# Interface changes in a minibinder against a Sphingomonas sanguinis GIY-YIG domain-containing protein

Target, the GIY-YIG domain-containing protein from Sphingomonas sanguinis: MIEAELQSLDFSLWAKIQLKHDRLRFDYKARPADRREGFVYAWVWTTSDGQAKEICYVGKAGGTLAARAGQHREGFKGNGRGGALAASIRPCLADGEMWVWARHSAEQEIFGQRVSLCASEELALFGRLKPSWNKLLPKR

Starting binder: RRRFRRYRNDDGDDDDGSLYNKAYERLARRGFTGLTNDEEIALEELLQEIDSDDELDAAVDAFYRQVLLA

Predicted complex (target, then binder):
């Protein structure tokens, strides 16, 4: 099951994605009072009864999830990847809910610097979770 | 200064004019650059209610009063 797999990878529910007045809005469910950076996340389409049906999109945030959510919101009306995500998400929101599951990525010391492995984790998750939208998006 | 970190768009969004980046810059000028994740969420919640730079200063002021000073 999608939820059990995400939980086994230390993902947890972070926010629900909404469309209000033709704008992307995040209904934040997790509010940690920490300063962690470096995350991977998945957009999971879920029916109204709470059943996860599809892992649609996988991404990373080098900084914080809130900053990345703002970038998605700003890009929603654009012509690139944000616009493609807008086209894909509209029918999903008509028939269900889109939830963001997130994981604080592992960290490693490289050349004396603490770095997030979020980029490496994102790449691995493309193969592991096979999100349905990522290969269909315009190249950056 | 404690931190001049701008949030990078790891998916390659080069738009330095985003409302989030502009809001963060205004807070940095007031000396607030080390927000916790819940504080960043509160800021983003206010920003998602506005559409333009014309509303930005009011949103940052509201965040400052309601979240940082409260």
């Amino acid at each position: 099951m999608i939820e059990a797999e995400l939980q086994s990878l230390d993902f947890s529910l972070w926010a629900k994605i909404q469309l209000k007045h033709d704008r992307l809005r995040f209904d934040y469910k997790a509010r940690p009072a920490d300063r962690r950076e470096g995350f991977v996340y998945a957009w999971v389409w879920t029916t109204s009864d709470g059943q996860a049906k599809e892992i649609c999109y996988v991404g990373k945030a080098g900084g914080t999830l809130a900053a990345r959510a703002g970038q998605h919101r700003e890009g929603f009306k654009g012509n690139g990847r944000g616009g493609a995500l807008a086209a894909s998400i509209r029918p999903c929101l008509a028939d269900g809910e889109m939830w963001v599951w997130a994981r604080h990525s592992a960290e490693q010391e490289i050349f004396g610097q603490r770095v997030s492995l979020c980029a490496s984790e994102e790449l691995a998750l493309f193969g592991r979770l096979k999100p349905s939208w990522n290969k269909l998006l315009p190249k950056r | 200064r404690r931190r001049f970190r701008r949030y990078r768009n790891d998916d390659g969004d080069d738009d330095d004019g985003s409302l989030y980046n502009k809001a963060y810059e205004r807070l940095a000028r007031r000396g607030f650059t080390g927000l916790t994740n819940d504080e960043e969420i509160a800021l983003e919640e206010l920003l998602q209610e506005i559409d333009s730079d014309d509303e930005l200063d009011a949103a940052v002021d509201a965040f400052y009063r309601q979240v940082l000073l409260a």

All structures were predicted, and each effect was derived by comparing computed complexes rather than by measurement.

## The binder's loops and helices

The predicted effect of N9Y+I50Y on binding, judged against the starting design, was a large reduction. Binder loop residue N9 had hydrogen-bonded to target R68 and rested against Q71, while the I50 backbone had bonded to target R23. The variant could not be placed reliably, leaving the role of each tyrosine unknown.

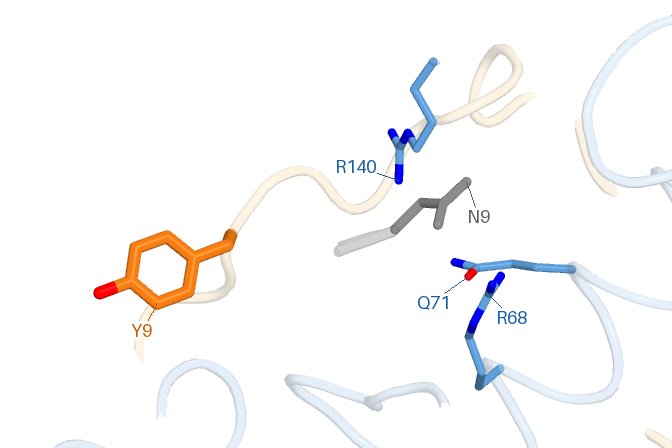
N9Y overlaid on the earlier pose, with the old side chain gray, the new one orange and target R68, Q71 and R140 blue. Here and below, any dashes link polar atoms that lie close in one sampled model; the description keeps to bonds found in a majority of the models.

With Y20L+Q48H, the binder's predicted affinity fell sharply. Y20 in helix 1 had touched target A67, and Q48 in helix 2 had lain against target R25 and R73 while hydrogen-bonding to the F26 backbone. Histidine may not reproduce that amide's geometry, but no dependable pose emerged to show this.

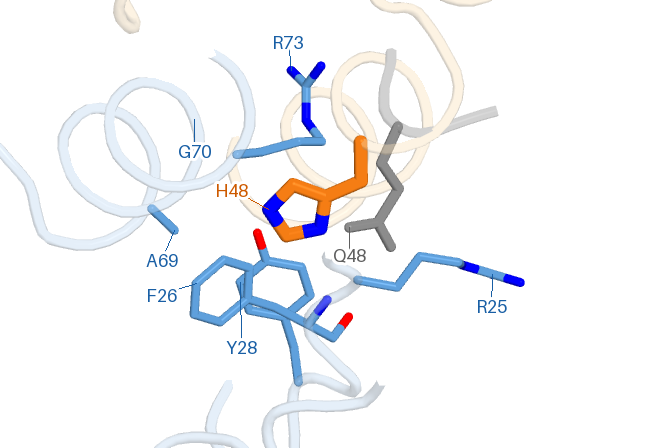
Q48H overlaid on the earlier pose, near target R25, F26 and R73.

The L47Y+Q48W variant was modelled to bind far less tightly than the current lead, still the starting design. Binder L47 had only grazed target R73, whereas Q48 had been well engaged. Adjacent aromatic rings may have crowded this face of helix 2, although the binding mode was uncertain.

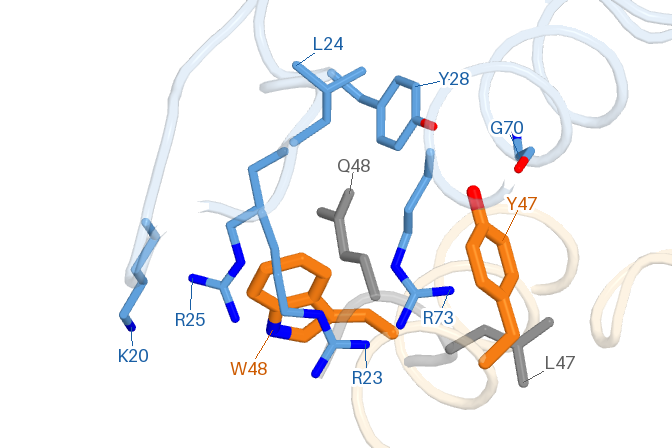
L47Y+Q48W with target R23, R25, Y28 and R73.

The computed effect of Y20F+N37F was a large loss of binding, with no reliable placement. Binder Y20 lost only its hydroxyl, while N37, at the start of helix 2, lost an amide from a position that had hydrogen-bonded to target D34 and the R36 backbone. A phenyl ring cannot supply such bonds, a plausible cost.

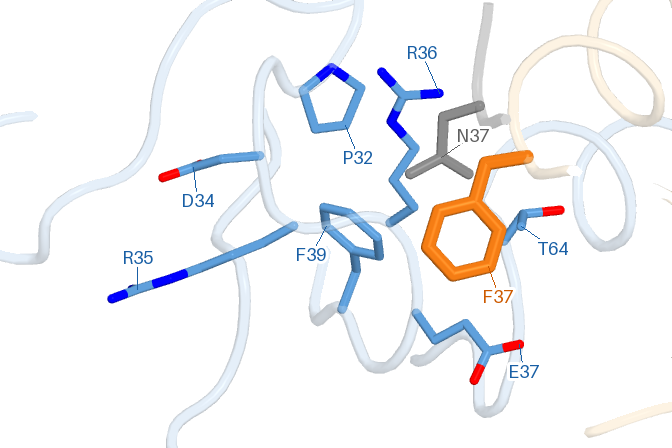
N37F with target P32, D34, R35 and R36.

When the binder carried Y20F+E40F, its expected affinity dropped steeply and its position was again unresolved. E40 in helix 2 had hydrogen-bonded to target T64, which a phenylalanine side chain cannot do. Because this variant shared Y20F with the previous one, neither loss could be assigned to helix 2 alone.

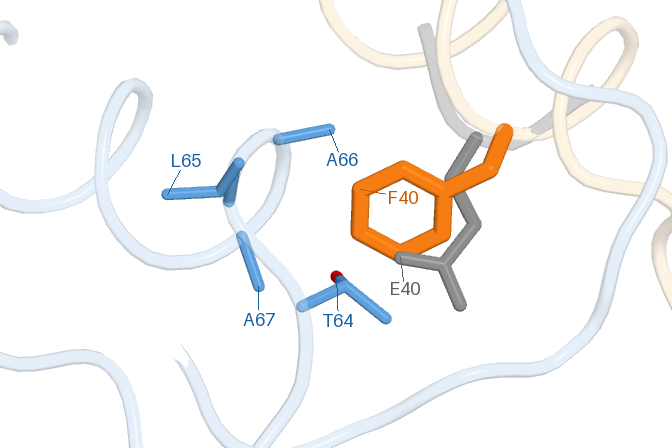
E40F overlaid on the earlier pose, near target T64, A66 and A67.

The complex with R5I+Q48V was predicted to be much weaker than that of the current lead, and its geometry was uncertain. Isoleucine removed the charge behind binder R5's salt bridge to target E37. Valine, short and poorly suited to helices, removed the amide that had reached the target F26 backbone.

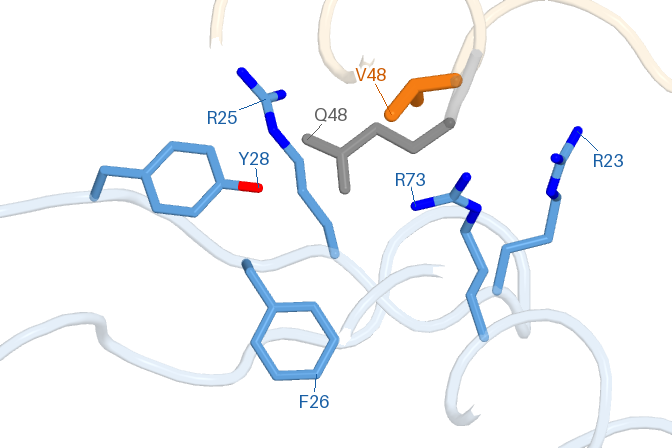
Q48V with target R25, F26 and R73.

## The loops facing target K60, R68 and R23

The modelled effect of R8Q+I50Q was a large reduction in binding. The binder shifted, so that position 8 brushed target F126 and K139 instead of Q71, and position 50 lost its backbone bond to target R23. Binder L35 and Q48 gained backbone bonds to target R35 and R25, respectively, but these apparently did not offset binder R5 leaving target E37 and binder Y7 leaving target G63 and A67.

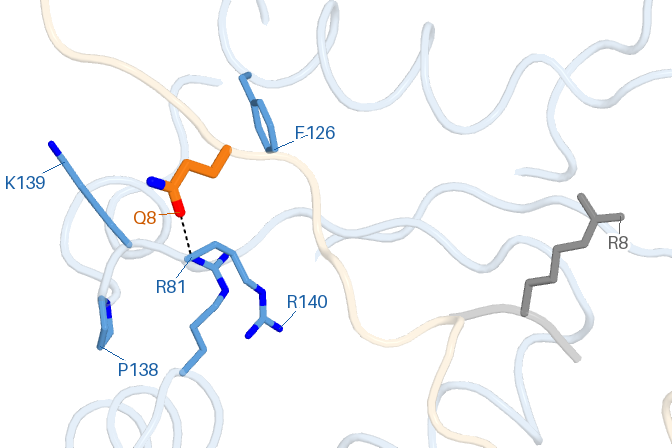
R8Q near target F126 and K139, with the old binder overlaid on the new pose.

With D10E+I50M, predicted affinity rose, and this variant became the current lead. Binder E10 kept the hydrogen bond to the target G62 backbone, traded a backbone bond to K60 for a salt bridge, and added contact with R68 and a backbone bond to Q71. M50 preserved the backbone bond to target R23. Glutamate's longer reach may suit this basic patch, but neither change was tested alone.

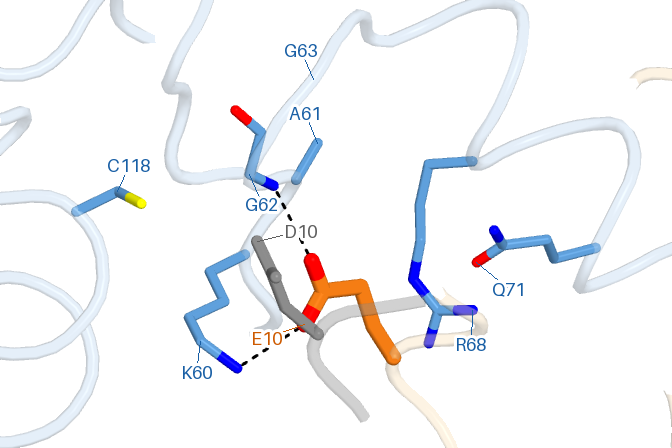
D10E with target K60, G62, R68 and Q71.

The D11K+Q48Y variant was computed to bind far less tightly than the new lead and had no trustworthy pose. In that lead, binder D11 formed salt bridges with target R68 and R81, so lysine probably met repulsion. The simultaneous replacement of the Q48 amide with a bulky ring may also have contributed.

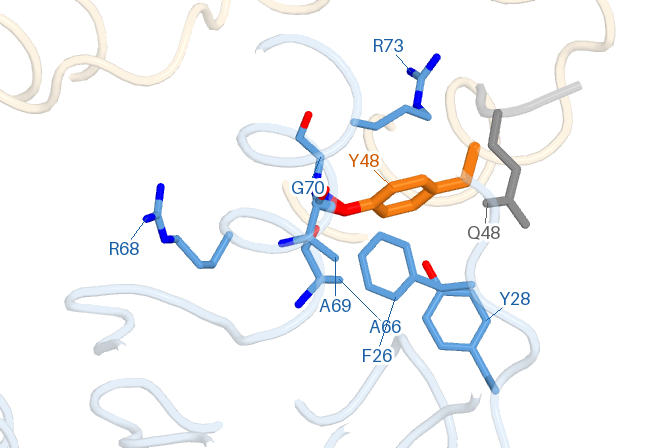
Q48Y with target F26, Y28 and R73.

The predicted effect of D11E+M50W was also a large reduction. Binder E11 retained the salt bridges to target R68 and R81 and added a hydrogen bond to Y57, but W50 lost the backbone bond to target R23 and scarcely reached it. Elsewhere, binder E40 gained a salt bridge to target R35, while binder N37 lost a hydrogen bond to target D34. These mixed shifts did not clearly explain so large a drop.

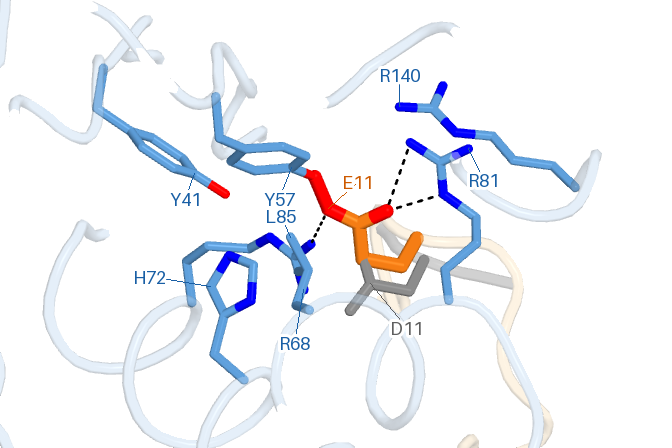
D11E with target Y57, R68, H72 and R81.

## Helix 2 and its neighbours, around target Y28, R31 and R73

When the binder carried D38N+E49D, its expected affinity held about steady, and the changes were not kept. Binder N38 still lay against target R31, P32 and A33 with a backbone bond to P32, and binder D49 still formed a salt bridge with target R25. Neither the charge at 38 nor the extra length at 49 appeared necessary.

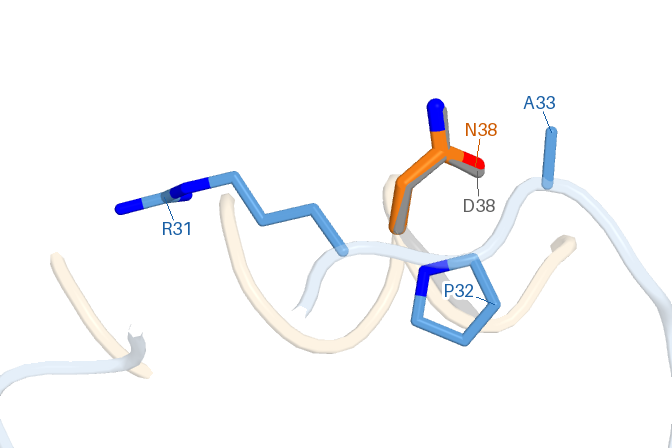
D38N with target R31, P32 and A33.

The E10D+I41V variant was modelled to bind about as tightly as the current lead, which was retained. Binder D10 returned to a backbone bond with target K60 in place of the salt bridge, and the smaller V41 lost target W14 but still met Y28 and R31. This cautioned against crediting the earlier gain to E10 alone.

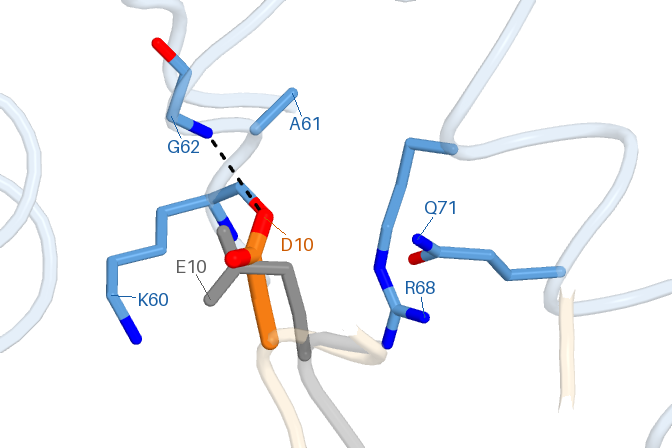
E10D with target K60, A61, G62 and R68.

The computed effect of D38N+E44Q was a reduction in binding. Binder E44 had leaned on target Y28 and formed a salt bridge with R73, whereas neutral Q44 hydrogen-bonded to R73 and the A66 backbone. Binder residues 36 to 38 also loosened their hold on the target loop from R31 to R35. Since D38N had been tolerated earlier, the lost charge at 44 was the likelier cause, though the changes may have acted together.

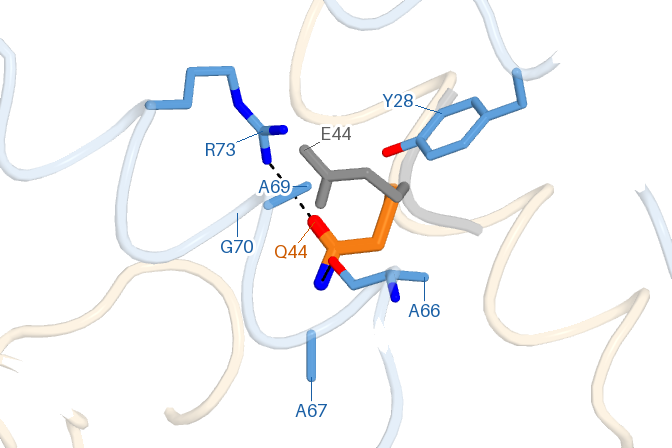
E44Q with target Y28, A66 and R73.

With Y20M+E44D, predicted affinity rose, and both changes joined D10E+I50M in the current lead. Flexible, nonpolar binder M20 touched target A66 as well as A67, while binder D44 kept the salt bridge to target R73 and added a hydrogen bond to Y28. Binder Q48 gained a hydrogen bond to target R73, although binder L19 let go of target E74. A closer fit of either helix could account for the gain.

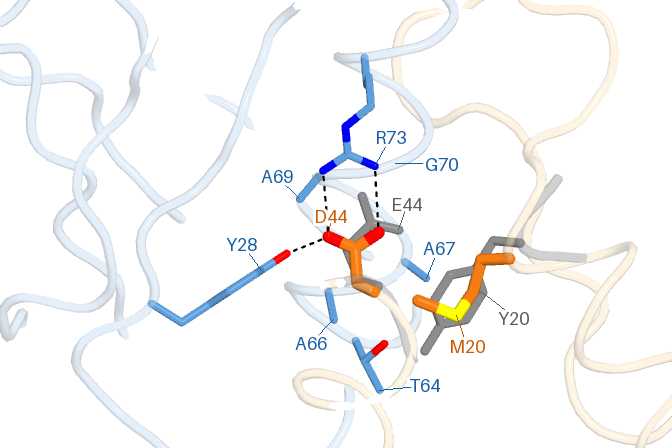
Y20M+E44D with target Y28, A66, A67 and R73.

The complex with D14S+Q48M was predicted to be far weaker than that of the current lead. Binder position 14 had no lasting target contact before or after. M48 lay against target R25, Y28 and R73 but lacked glutamine's hydrogen bonds to F26 and R73, and binder N37 lost a bond to target D34. This suggested that nonpolar contact could not replace the amide, although D14S also removed a negative charge.

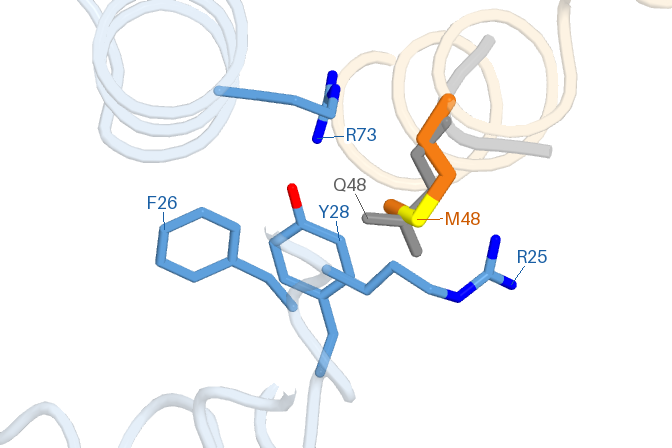
Q48M with target R25, F26, Y28 and R73.

The modelled effect of D38A+I41V was roughly neutral, leaving the current lead unchanged. Binder A38 gave up side contacts with target P32 and A33 but still touched R31 and kept the backbone bond to P32, which needs no particular side chain. V41 met target Y28 and R31 as I41 had, and binder G34 gained a backbone bond to target R35.

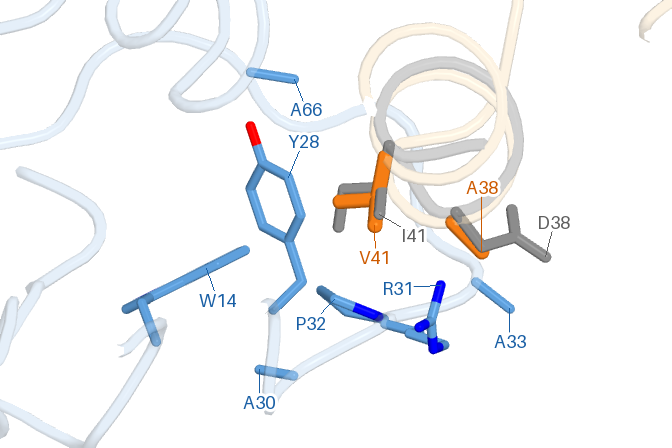
D38A+I41V with target Y28, R31, P32 and A33.

When the binder carried E10S+I41D, its expected affinity fell sharply and no credible pose remained. Serine could not preserve binder E10's salt bridge to target K60, and aspartate put a charge where nonpolar I41 had covered target Y28 and R31. Either could have been costly, and neither was kept.

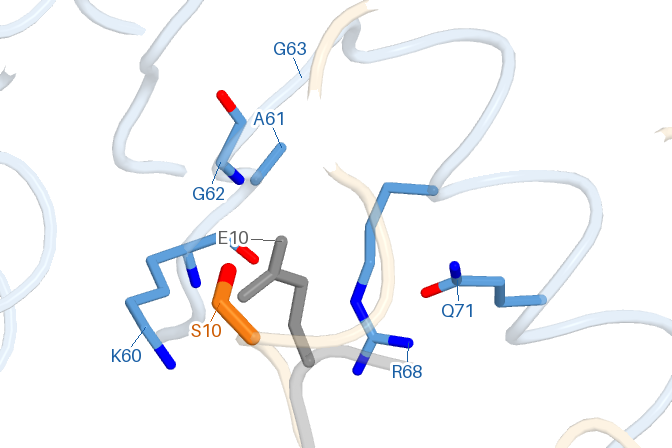
E10S overlaid on the earlier pose, near target K60, G62, R68 and Q71.

## The interface as a whole

The design with the best predicted binding carried D10E+Y20M+E44D+I50M: RRRFRRYRNEDGDDDDGSLMNKAYERLARRGFTGLTNDEEIALDELLQEMDSDDELDAAVDAFYRQVLLA

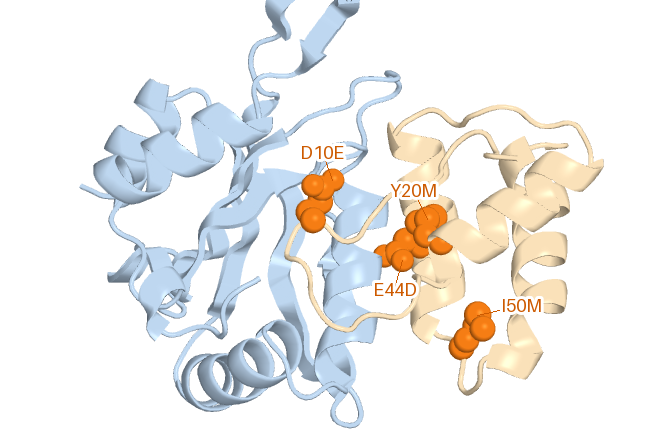
The whole final complex, with the target pale blue, the binder pale orange and side chains that differ from the start as orange spheres.

The predictions favored a binder that met this arginine-rich target with acidic and hydrogen-bonding side chains. Along binder helix 2, that meant an acid at 44 for target R73, with aspartate also bonding to Y28, and acids at 45 and 49 for target R31 and R25. Binder N37 bonded to the target loop around D34, E40 to target T64, and Q48 to target F26 and R73. Nonpolar isoleucine or valine suited binder position 41, while 38 tolerated alanine.

Outside that helix, the favored binder had acids at 10 and 11 facing target K60 and R68, R5 paired with target E37, and methionine at 20 over target A66 and A67. The binder's M50 backbone and D51 side chain held target R23.

Because all changes came in pairs, the features to avoid were inferences. The predictions most consistently disfavored variants that replaced Q48. They also disfavored those with aromatic rings at 37, 40 or 50, a neutral residue at 44, a charge at 41, or a replacement for D11.